# Maturing a Nanobody Against a Helix-Turn-Helix Protein, Swap by Swap

The target is a helix-turn-helix protein from Jatrophihabitans, and the binder is a nanobody numbered sequentially along the chain shown.

Target sequence: MQMRVRDLAALTAYVRLLGVSQRRLAGDAGVGHATVNHLLSGRRRHCSAETAAAIERALGCPSGLFFEPVDPVEARVLATRRVTR

Starting binder: QVQLQESGGGLVQAGGSLRLSCAASGSDVSNSAMGWYRQAPGKEREFVATINGGGDTLYADSVKGRFTISRDNAKNTVYLQMNSLKPEDTAVYYCAVNIRDYRPGTPAKLYWGQGTQVTVSS

Here is the predicted structure of the unmutated complex.
Amino acid sequence: MQMRVRDLAALTAYVRLLGVSQRRLAGDAGVGHATVNHLLSGRRRHCSAETAAAIERALGCPSGLFFEPVDPVEARVLATRRVTR
Amino acid sequence: QVQLQESGGGLVQAGGSLRLSCAASGSDVSNSAMGWYRQAPGKEREFVATINGGGDTLYADSVKGRFTISRDNAKNTVYLQMNSLKPEDTAVYYCAVNIRDYRPGTPAKLYWGQGTQVTVSS
């Protein structure tokens, strides 16, 4: 259910290569600009599967190119932390 | 409606080279980002390389330094020169074009070719 950014440098380079602004990308994905900004800056590495899919659709890239599922052990750790985050 | 046709695949020994071509028809793609992806049996399709309308390129780390993407806009065609091939490069290689609508709030569309097989023997 939780997804993480595979390779931040690759994601940011791809966005730069496309020439799309963070605001345009957020609008095309139907997500908040802050979400896109935090994911592209590395301030946030994790998001929901819905958010990851929306961003990849807005980029026009294959599903799973920039986001990968969190493994079961890591997902369990993230779930126990979500109360305070 | 854009259509993409890959060619240039085949069987090659490790260390060898191949050049893939992807011809676009039905639309001028010179201002669109185009790229190559590959899929080995039982694996997810993975990124190989992309080139934008301005000629800027991006490569997967696994192919950087060995593969070169280029385009010839007069022929509406993108190429992938693959050098120093390894058995792990064996896959079906797909060409794709990223077409973005000028209107905000509309996701880009990714159009795929049918693929060309590359097999690298040891």

Every structure and every outcome below is computed; no laboratory binding measurement supports any of them.

## N52W, D101E and R103Y

The starting binder is the current lead, and this variant makes three swaps in it. In CDR2, Asn52 lies against target Leu17 and its side chain hydrogen-bonds to that residue's backbone. In CDR3, Asp101 and Arg103 each use their own backbone to hydrogen-bond to target Arg24.

Bearing these substitutions, the binder is predicted to bind the target far less strongly, so the current lead stays. The model finds no reliable placement for the new residues. Bulky Trp52 may be too large for the space Asn52 fills, but the three swaps cannot be separated.

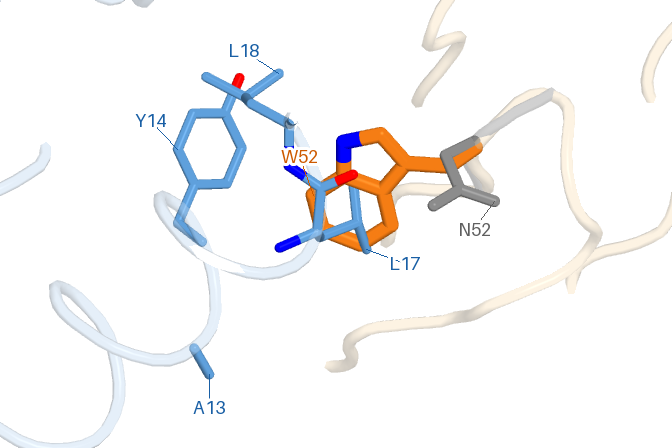
N52W modelled on the earlier pose, with the old side chain gray, the new one orange and target residues Ala13, Tyr14, Leu17 and Leu18 blue. Throughout, dashed lines are the polar contacts of just the one model drawn; a bond that most other predictions lack is treated as absent in the text.

## T57I, L58A and A108P

Thr57 in CDR2 makes slight contact with target Leu17. Its neighbor Leu58 rests against target Ala13 and Tyr14. Ala108, in CDR3, only grazes the target stretch from Arg57 to Gly60.

This variant's predicted affinity is far lower than the current lead's, and none of the swaps is kept. Again the modelled interface is unreliable. Shrinking Leu58 to alanine removes nonpolar surface that faced Ala13 and Tyr14, which may contribute, though the blame cannot be assigned to one swap.

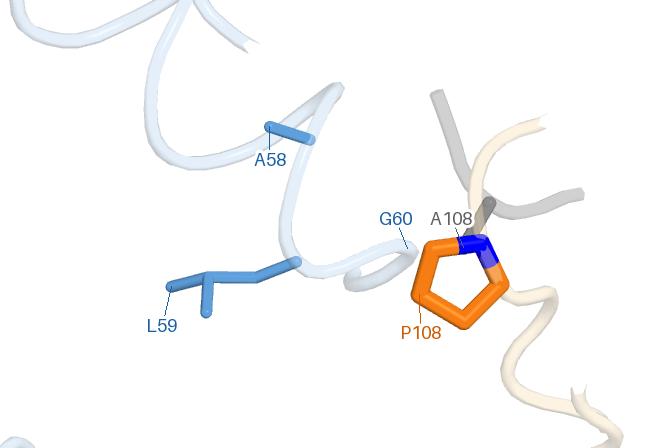
A108P beside target residues Ala58, Leu59 and Gly60.

## T106I

Thr106 sits in CDR3, where it has only marginal contact with target Arg24 and Asp28. The swap replaces a small polar side chain with a larger, nonpolar one.

The outcome of T106I is a predicted stabilization of the complex, and the variant becomes the current lead. Yet Ile106 touches the same two residues just as lightly as Thr106 did. The contacts don't explain the gain.

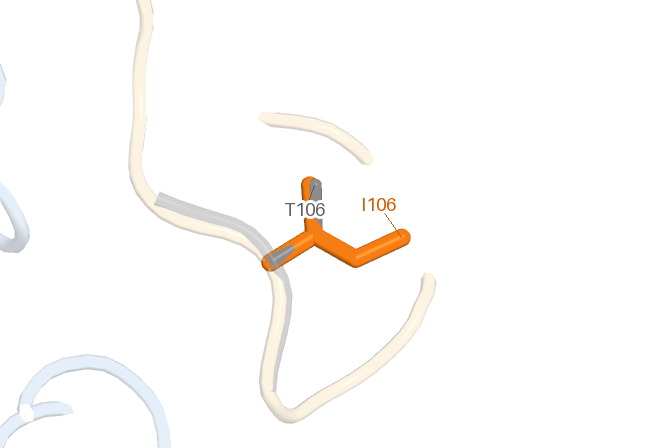
T106I, with no target residue close enough to be drawn.

## S30P, D101S and Y102R

Ser30, in CDR1, has no lasting contact with the target. Asp101 hydrogen-bonds through its backbone to target Arg24, and neighboring Tyr102 brushes that same arginine.

Following these swaps, the binder is expected to bind about as tightly as the current lead, which therefore stays. Pro30 still makes no steady contact, Ser101 keeps the backbone bond, and Arg102 touches Arg24 as lightly as tyrosine did. Binder Arg100 no longer sits in like-charge proximity to Arg24. A backbone bond can survive a side-chain change, which may be why D101S is tolerated here.

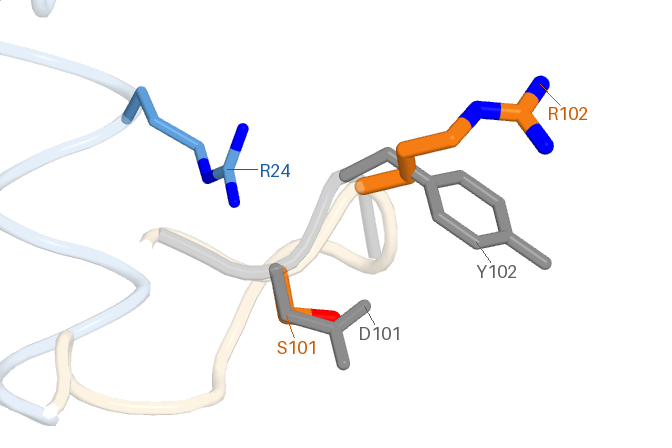
D101S and Y102R near target residue Arg24.

## A33V

Ala33 is a small CDR1 residue that lightly touches target Leu17 and Leu18. Valine adds a little nonpolar bulk at the same spot.

Bearing A33V, the binder is predicted to bind the target less strongly, and the current lead stays. Val33 does make fuller contact, reaching Tyr14, Leu17 and Leu18 on the target. Meanwhile, binder Thr50 loses its contact with Leu17. The extra bulk probably displaces a neighbor, so contact gained in one place is paid for in another.

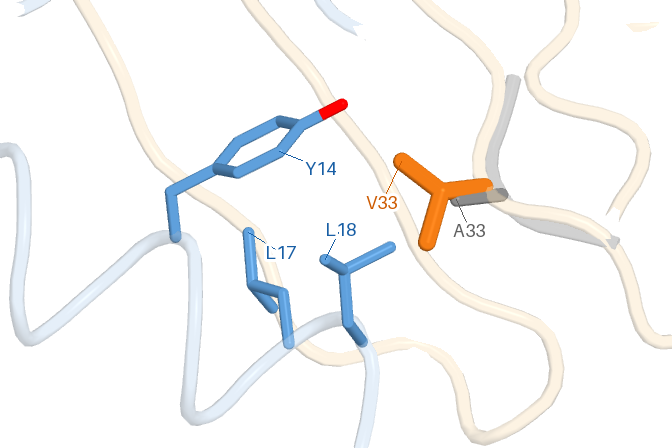
A33V against target residues Tyr14, Leu17 and Leu18.

## N98T and G105N

Both swaps are in CDR3. The side chain of Asn98 hydrogen-bonds to the backbone of target Leu59 and Gly60. Gly105 has no side chain to offer, but its backbone hydrogen-bonds to target Asp28.

This variant's predicted affinity is higher than the current lead's, and both swaps are carried forward. Thr98 keeps the bond to Gly60 and rests against it, while giving up the one to Leu59. Asn105 keeps the backbone bond to Asp28 and adds contact with target Gly27. Elsewhere, Ala108 gains a backbone-to-backbone bond with target Arg57, and Arg100 is no longer in like-charge proximity to Arg24. The added side chain at 105 may help, but the two swaps are not separated.

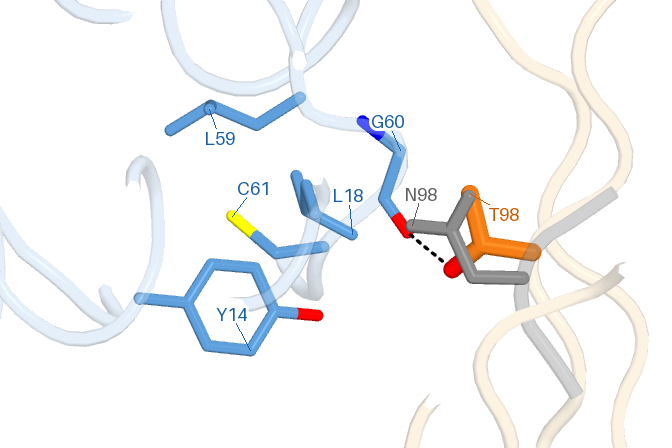
N98T near target residues Tyr14, Leu18, Leu59, Gly60 and Cys61.

## P107H

Pro107 is a CDR3 residue lying against target Arg57. Histidine exchanges its rigid ring for a polar, aromatic side chain.

The outcome of P107H is a large predicted destabilization of the complex, so the current lead stays. His107 still touches Arg57 and even adds a side-chain hydrogen bond to the backbone of Asp28, while binder Phe47 gains contact with target Leu65. Against that, Arg100 loses its contact with Arg24. Losing proline's rigidity may disturb the loop, an effect that local contacts would not fully show.

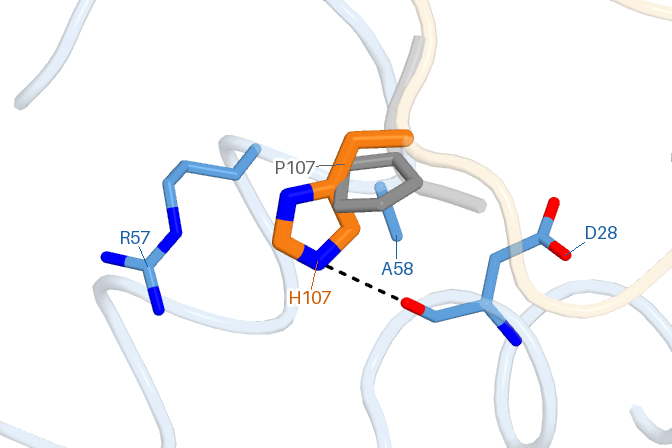
P107H near target residues Asp28, Arg57 and Ala58.

## T98N and R100H

Thr98 bonds to the backbone of target Gly60 and rests on it. Arg100 is busier: it forms a salt bridge with target Asp28, lies against Arg24, and hydrogen-bonds through its side chain to the backbone of Ala58.

Following these swaps, the binder is expected to bind the target far less tightly, and the current lead stays. The model offers no dependable placement for either new residue. Histidine is shorter than arginine and often uncharged, so it is probably a poorer partner for Asp28. T98N may also contribute.

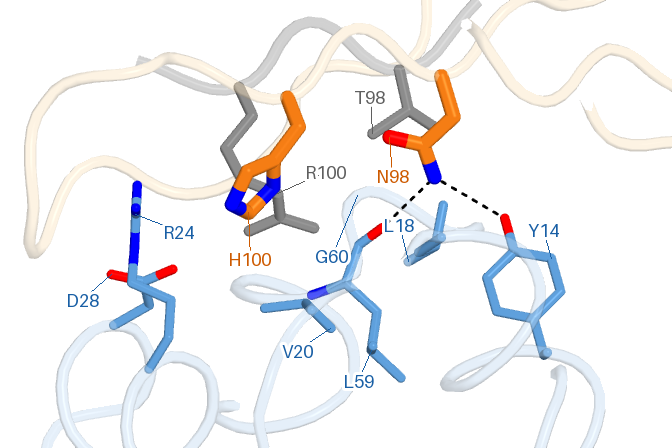
T98N and R100H among target residues including Leu18, Arg24, Asp28, Leu59 and Gly60.

## D56Q, R100E and A108L

Asp56, in CDR2, barely reaches target Leu17. Arg100 holds the contacts just described, and Ala108 bonds backbone to backbone with target Arg57.

Bearing these three substitutions, the binder is predicted to bind far less strongly, leaving the current lead in place. No trustworthy interface emerges from the model. Glutamate puts a negative charge where a positive one paired with Asp28, a likely source of repulsion, although the other two swaps could share the cost.

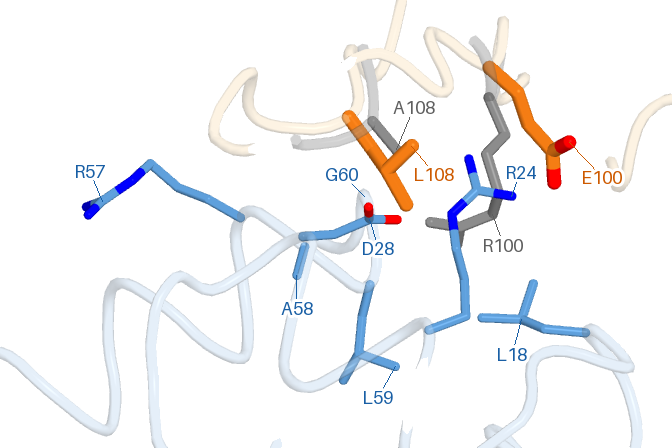
R100E and A108L modelled on the earlier pose, near target residues including Arg24, Asp28, Arg57 and Ala58.

## N52D

Asn52 still hydrogen-bonds through its side chain to the backbone of target Leu17 and lies against that residue. Aspartate is almost the same size but carries a negative charge.

Variant N52D has a predicted affinity far lower than the current lead's, and the lead stays. The modelled placement is unreliable. As this is a lone swap of nearly equal size, the likely problem is the change from a neutral amide to a charged group.

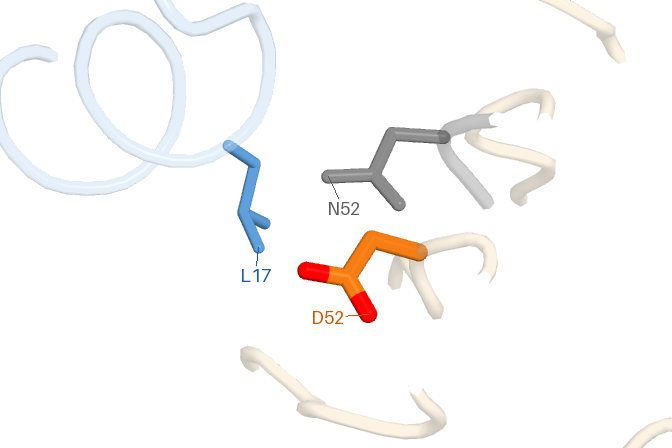
N52D beside target residue Leu17.

## T98L

Thr98 bonds to the backbone of target Gly60 and rests against it. Leucine is larger and cannot form a side-chain hydrogen bond.

The outcome of T98L is a large predicted destabilization of the complex, and the current lead stays. The model no longer places this residue with confidence. Losing the polar group, adding bulk, or both could be responsible.

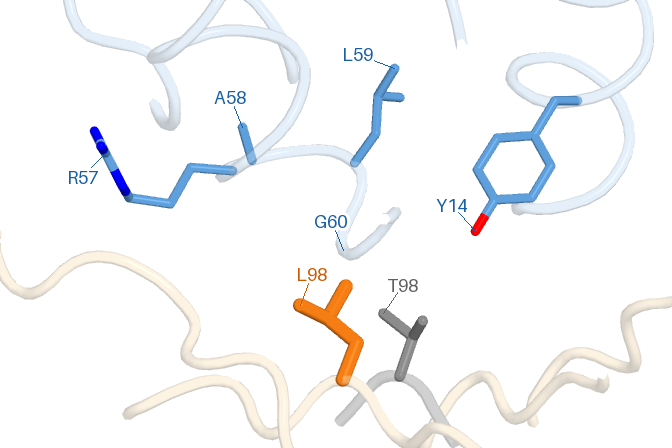
T98L near target residues Tyr14, Arg57, Ala58, Leu59 and Gly60.

## N52V, L58T and P107Q

Asn52 bonds to the Leu17 backbone, Leu58 covers target Ala13 and Tyr14, and Pro107 lies against target Arg57.

Following these swaps, the binder is expected to bind far less tightly, so the current lead stays. The modelled interface is again uncertain. Valine cannot replace asparagine's side-chain hydrogen bond, which is a probable part of the loss, but the swaps arrive together.

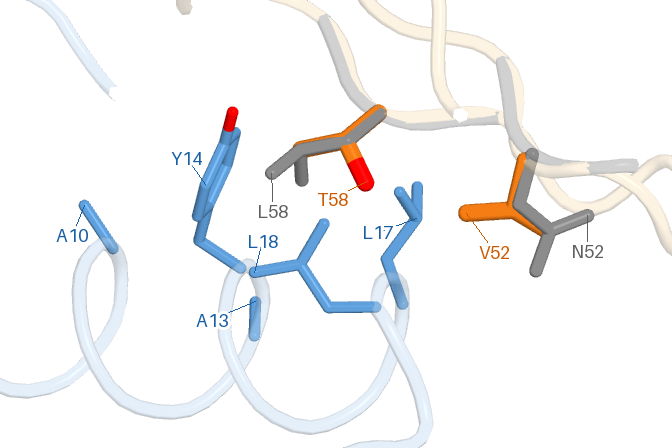
N52V and L58T modelled on the earlier pose, near target residues Ala10, Ala13, Tyr14, Leu17 and Leu18.

## T98N, Y102R and N105G

Thr98 bonds to and rests on target Gly60, Tyr102 grazes Arg24, and Asn105 touches Gly27 while its backbone bonds to Asp28. Two of these swaps restore the starting residues at 98 and 105.

Bearing these substitutions, the binder is predicted to bind the target less strongly, and the current lead stays. Asn98 recovers side-chain bonds to the backbone of both Leu59 and Gly60. Gly105 keeps its backbone bond but loses Gly27, Ala108 loses its bond to Arg57, and Arg100 returns to like-charge proximity with Arg24. The missing side chain at 105 may matter, though no swap is isolated.

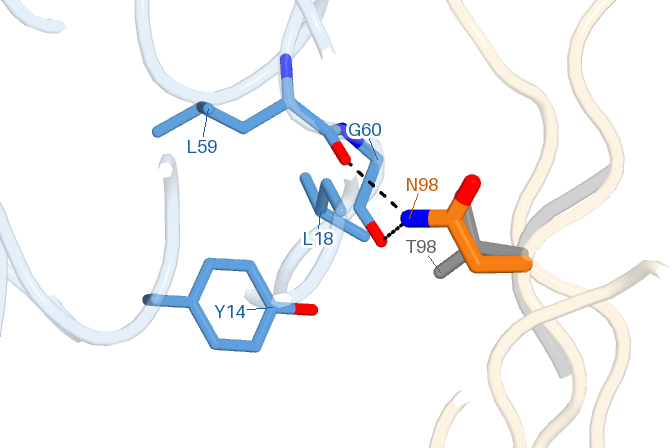
T98N near target residues Tyr14, Leu18, Leu59 and Gly60.

## P107V

Pro107 lies against target Arg57. Valine is also nonpolar and similar in size, but lacks the ring that stiffens the backbone.

Variant P107V has a predicted affinity far below the current lead's, and the lead stays. Val107 still touches Arg57, and Phe47 gains Leu65. However, Arg100 loses contact with Arg24, Asn105 with Gly27, and Ile106 its backbone bond to Asp28. Such spread-out losses suggest that proline helps hold the loop in shape.

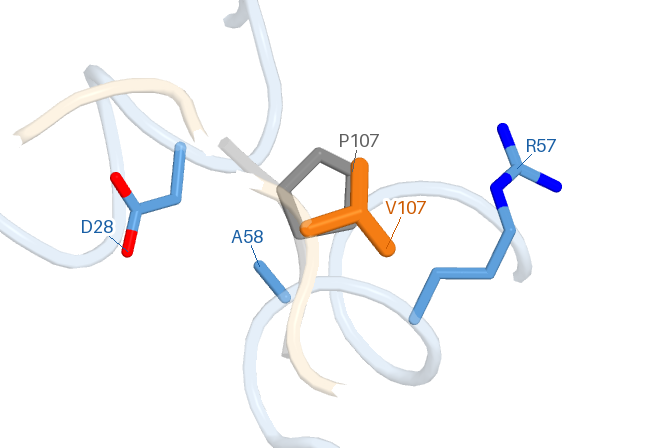
P107V near target residues Asp28, Arg57 and Ala58.

## D56W, Y102R and A108P

Asp56 barely meets target Leu17, Tyr102 barely meets Arg24, and Ala108 shares a backbone-to-backbone bond with Arg57.

The outcome of these swaps is a predicted stabilization of the complex, and all three are carried forward. Trp56 now lies against target Arg16, Arg102 touches Arg24 no more than tyrosine did, and Pro108 trades the Arg57 bond for contact with Ala58. Arg100 also gains contact with Val20. A broad aromatic ring suits an arginine neighbor, so Trp56 may help, but the credit belongs to the group.

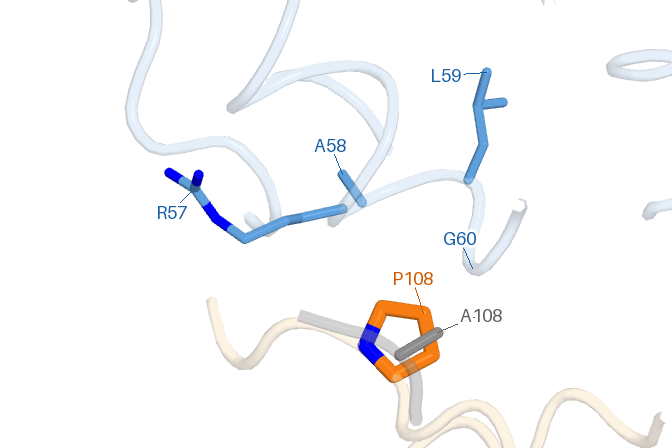
A108P near target residues Arg57, Ala58, Leu59 and Gly60.

## T50P and P107G

Thr50, in CDR2, lies against target Tyr14 and Leu17. In the current lead, Pro107 has only light contact with Asp28 and Arg57.

Following these swaps, the binder is expected to bind far less tightly, and the current lead stays. Pro50 keeps both of its neighbors, and Tyr37 gains a hydrogen bond to target Tyr14. Gly107 loses Arg57, Arg100 loses Val20, and Ile106 loses its backbone bond to Asp28. Glycine's flexibility may loosen the loop, though T50P is not ruled out.

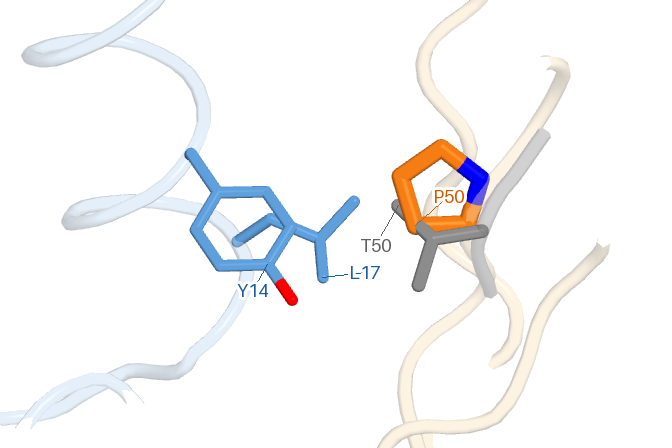
T50P against target residues Tyr14 and Leu17.

## The overall best

The best design is the lead carrying D56W, N98T, Y102R, G105N, T106I and A108P. It is predicted to bind far more strongly than the starting binder.

Final binder: QVQLQESGGGLVQAGGSLRLSCAASGSDVSNSAMGWYRQAPGKEREFVATINGGGWTLYADSVKGRFTISRDNAKNTVYLQMNSLKPEDTAVYYCAVTIRDRRPNIPPKLYWGQGTQVTVSS

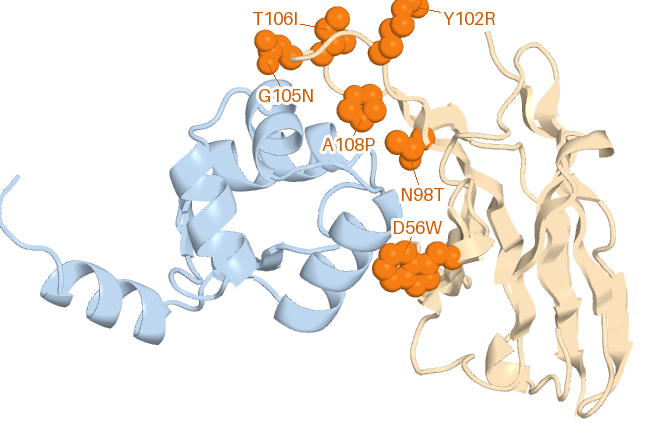
The whole final complex, with the target pale blue, the binder pale orange and the changed side chains as orange spheres.

## What this target wants from a binder

The predictions favor a neutral, polar Asn52 that can bond to the Leu17 backbone. Aspartate alone brings a large loss there, and tryptophan and valine fail in groups. Position 98 favors a compact polar side chain facing Gly60: leucine alone is costly, while threonine is part of a winning pair.

Arg100 appears to anchor the site through Asp28, with Ala58 and Arg24 close by. Histidine and glutamate both fare badly there, though never tested alone. Pro107 is best left alone: histidine and valine each bring a large loss singly, and glutamine and glycine do so in company.

Near Ala13, Tyr14 and Leu17, a nonpolar Leu58 seems worth keeping, though its replacements were never isolated. Ala33 should stay small. At the far edge, Tyr37, Leu110 and Trp112 offer nonpolar or aromatic surface to Pro62; they remain untested.

Ile106 is favored for reasons the contacts don't reveal. Asn105, Trp56 and Pro108 belong to successful groups, so their individual worth is uncertain; Pro108 also appears in a failing one. Above all, avoid judging a swap by its new contacts alone: A33V and P107H both gain some, yet are predicted to weaken binding.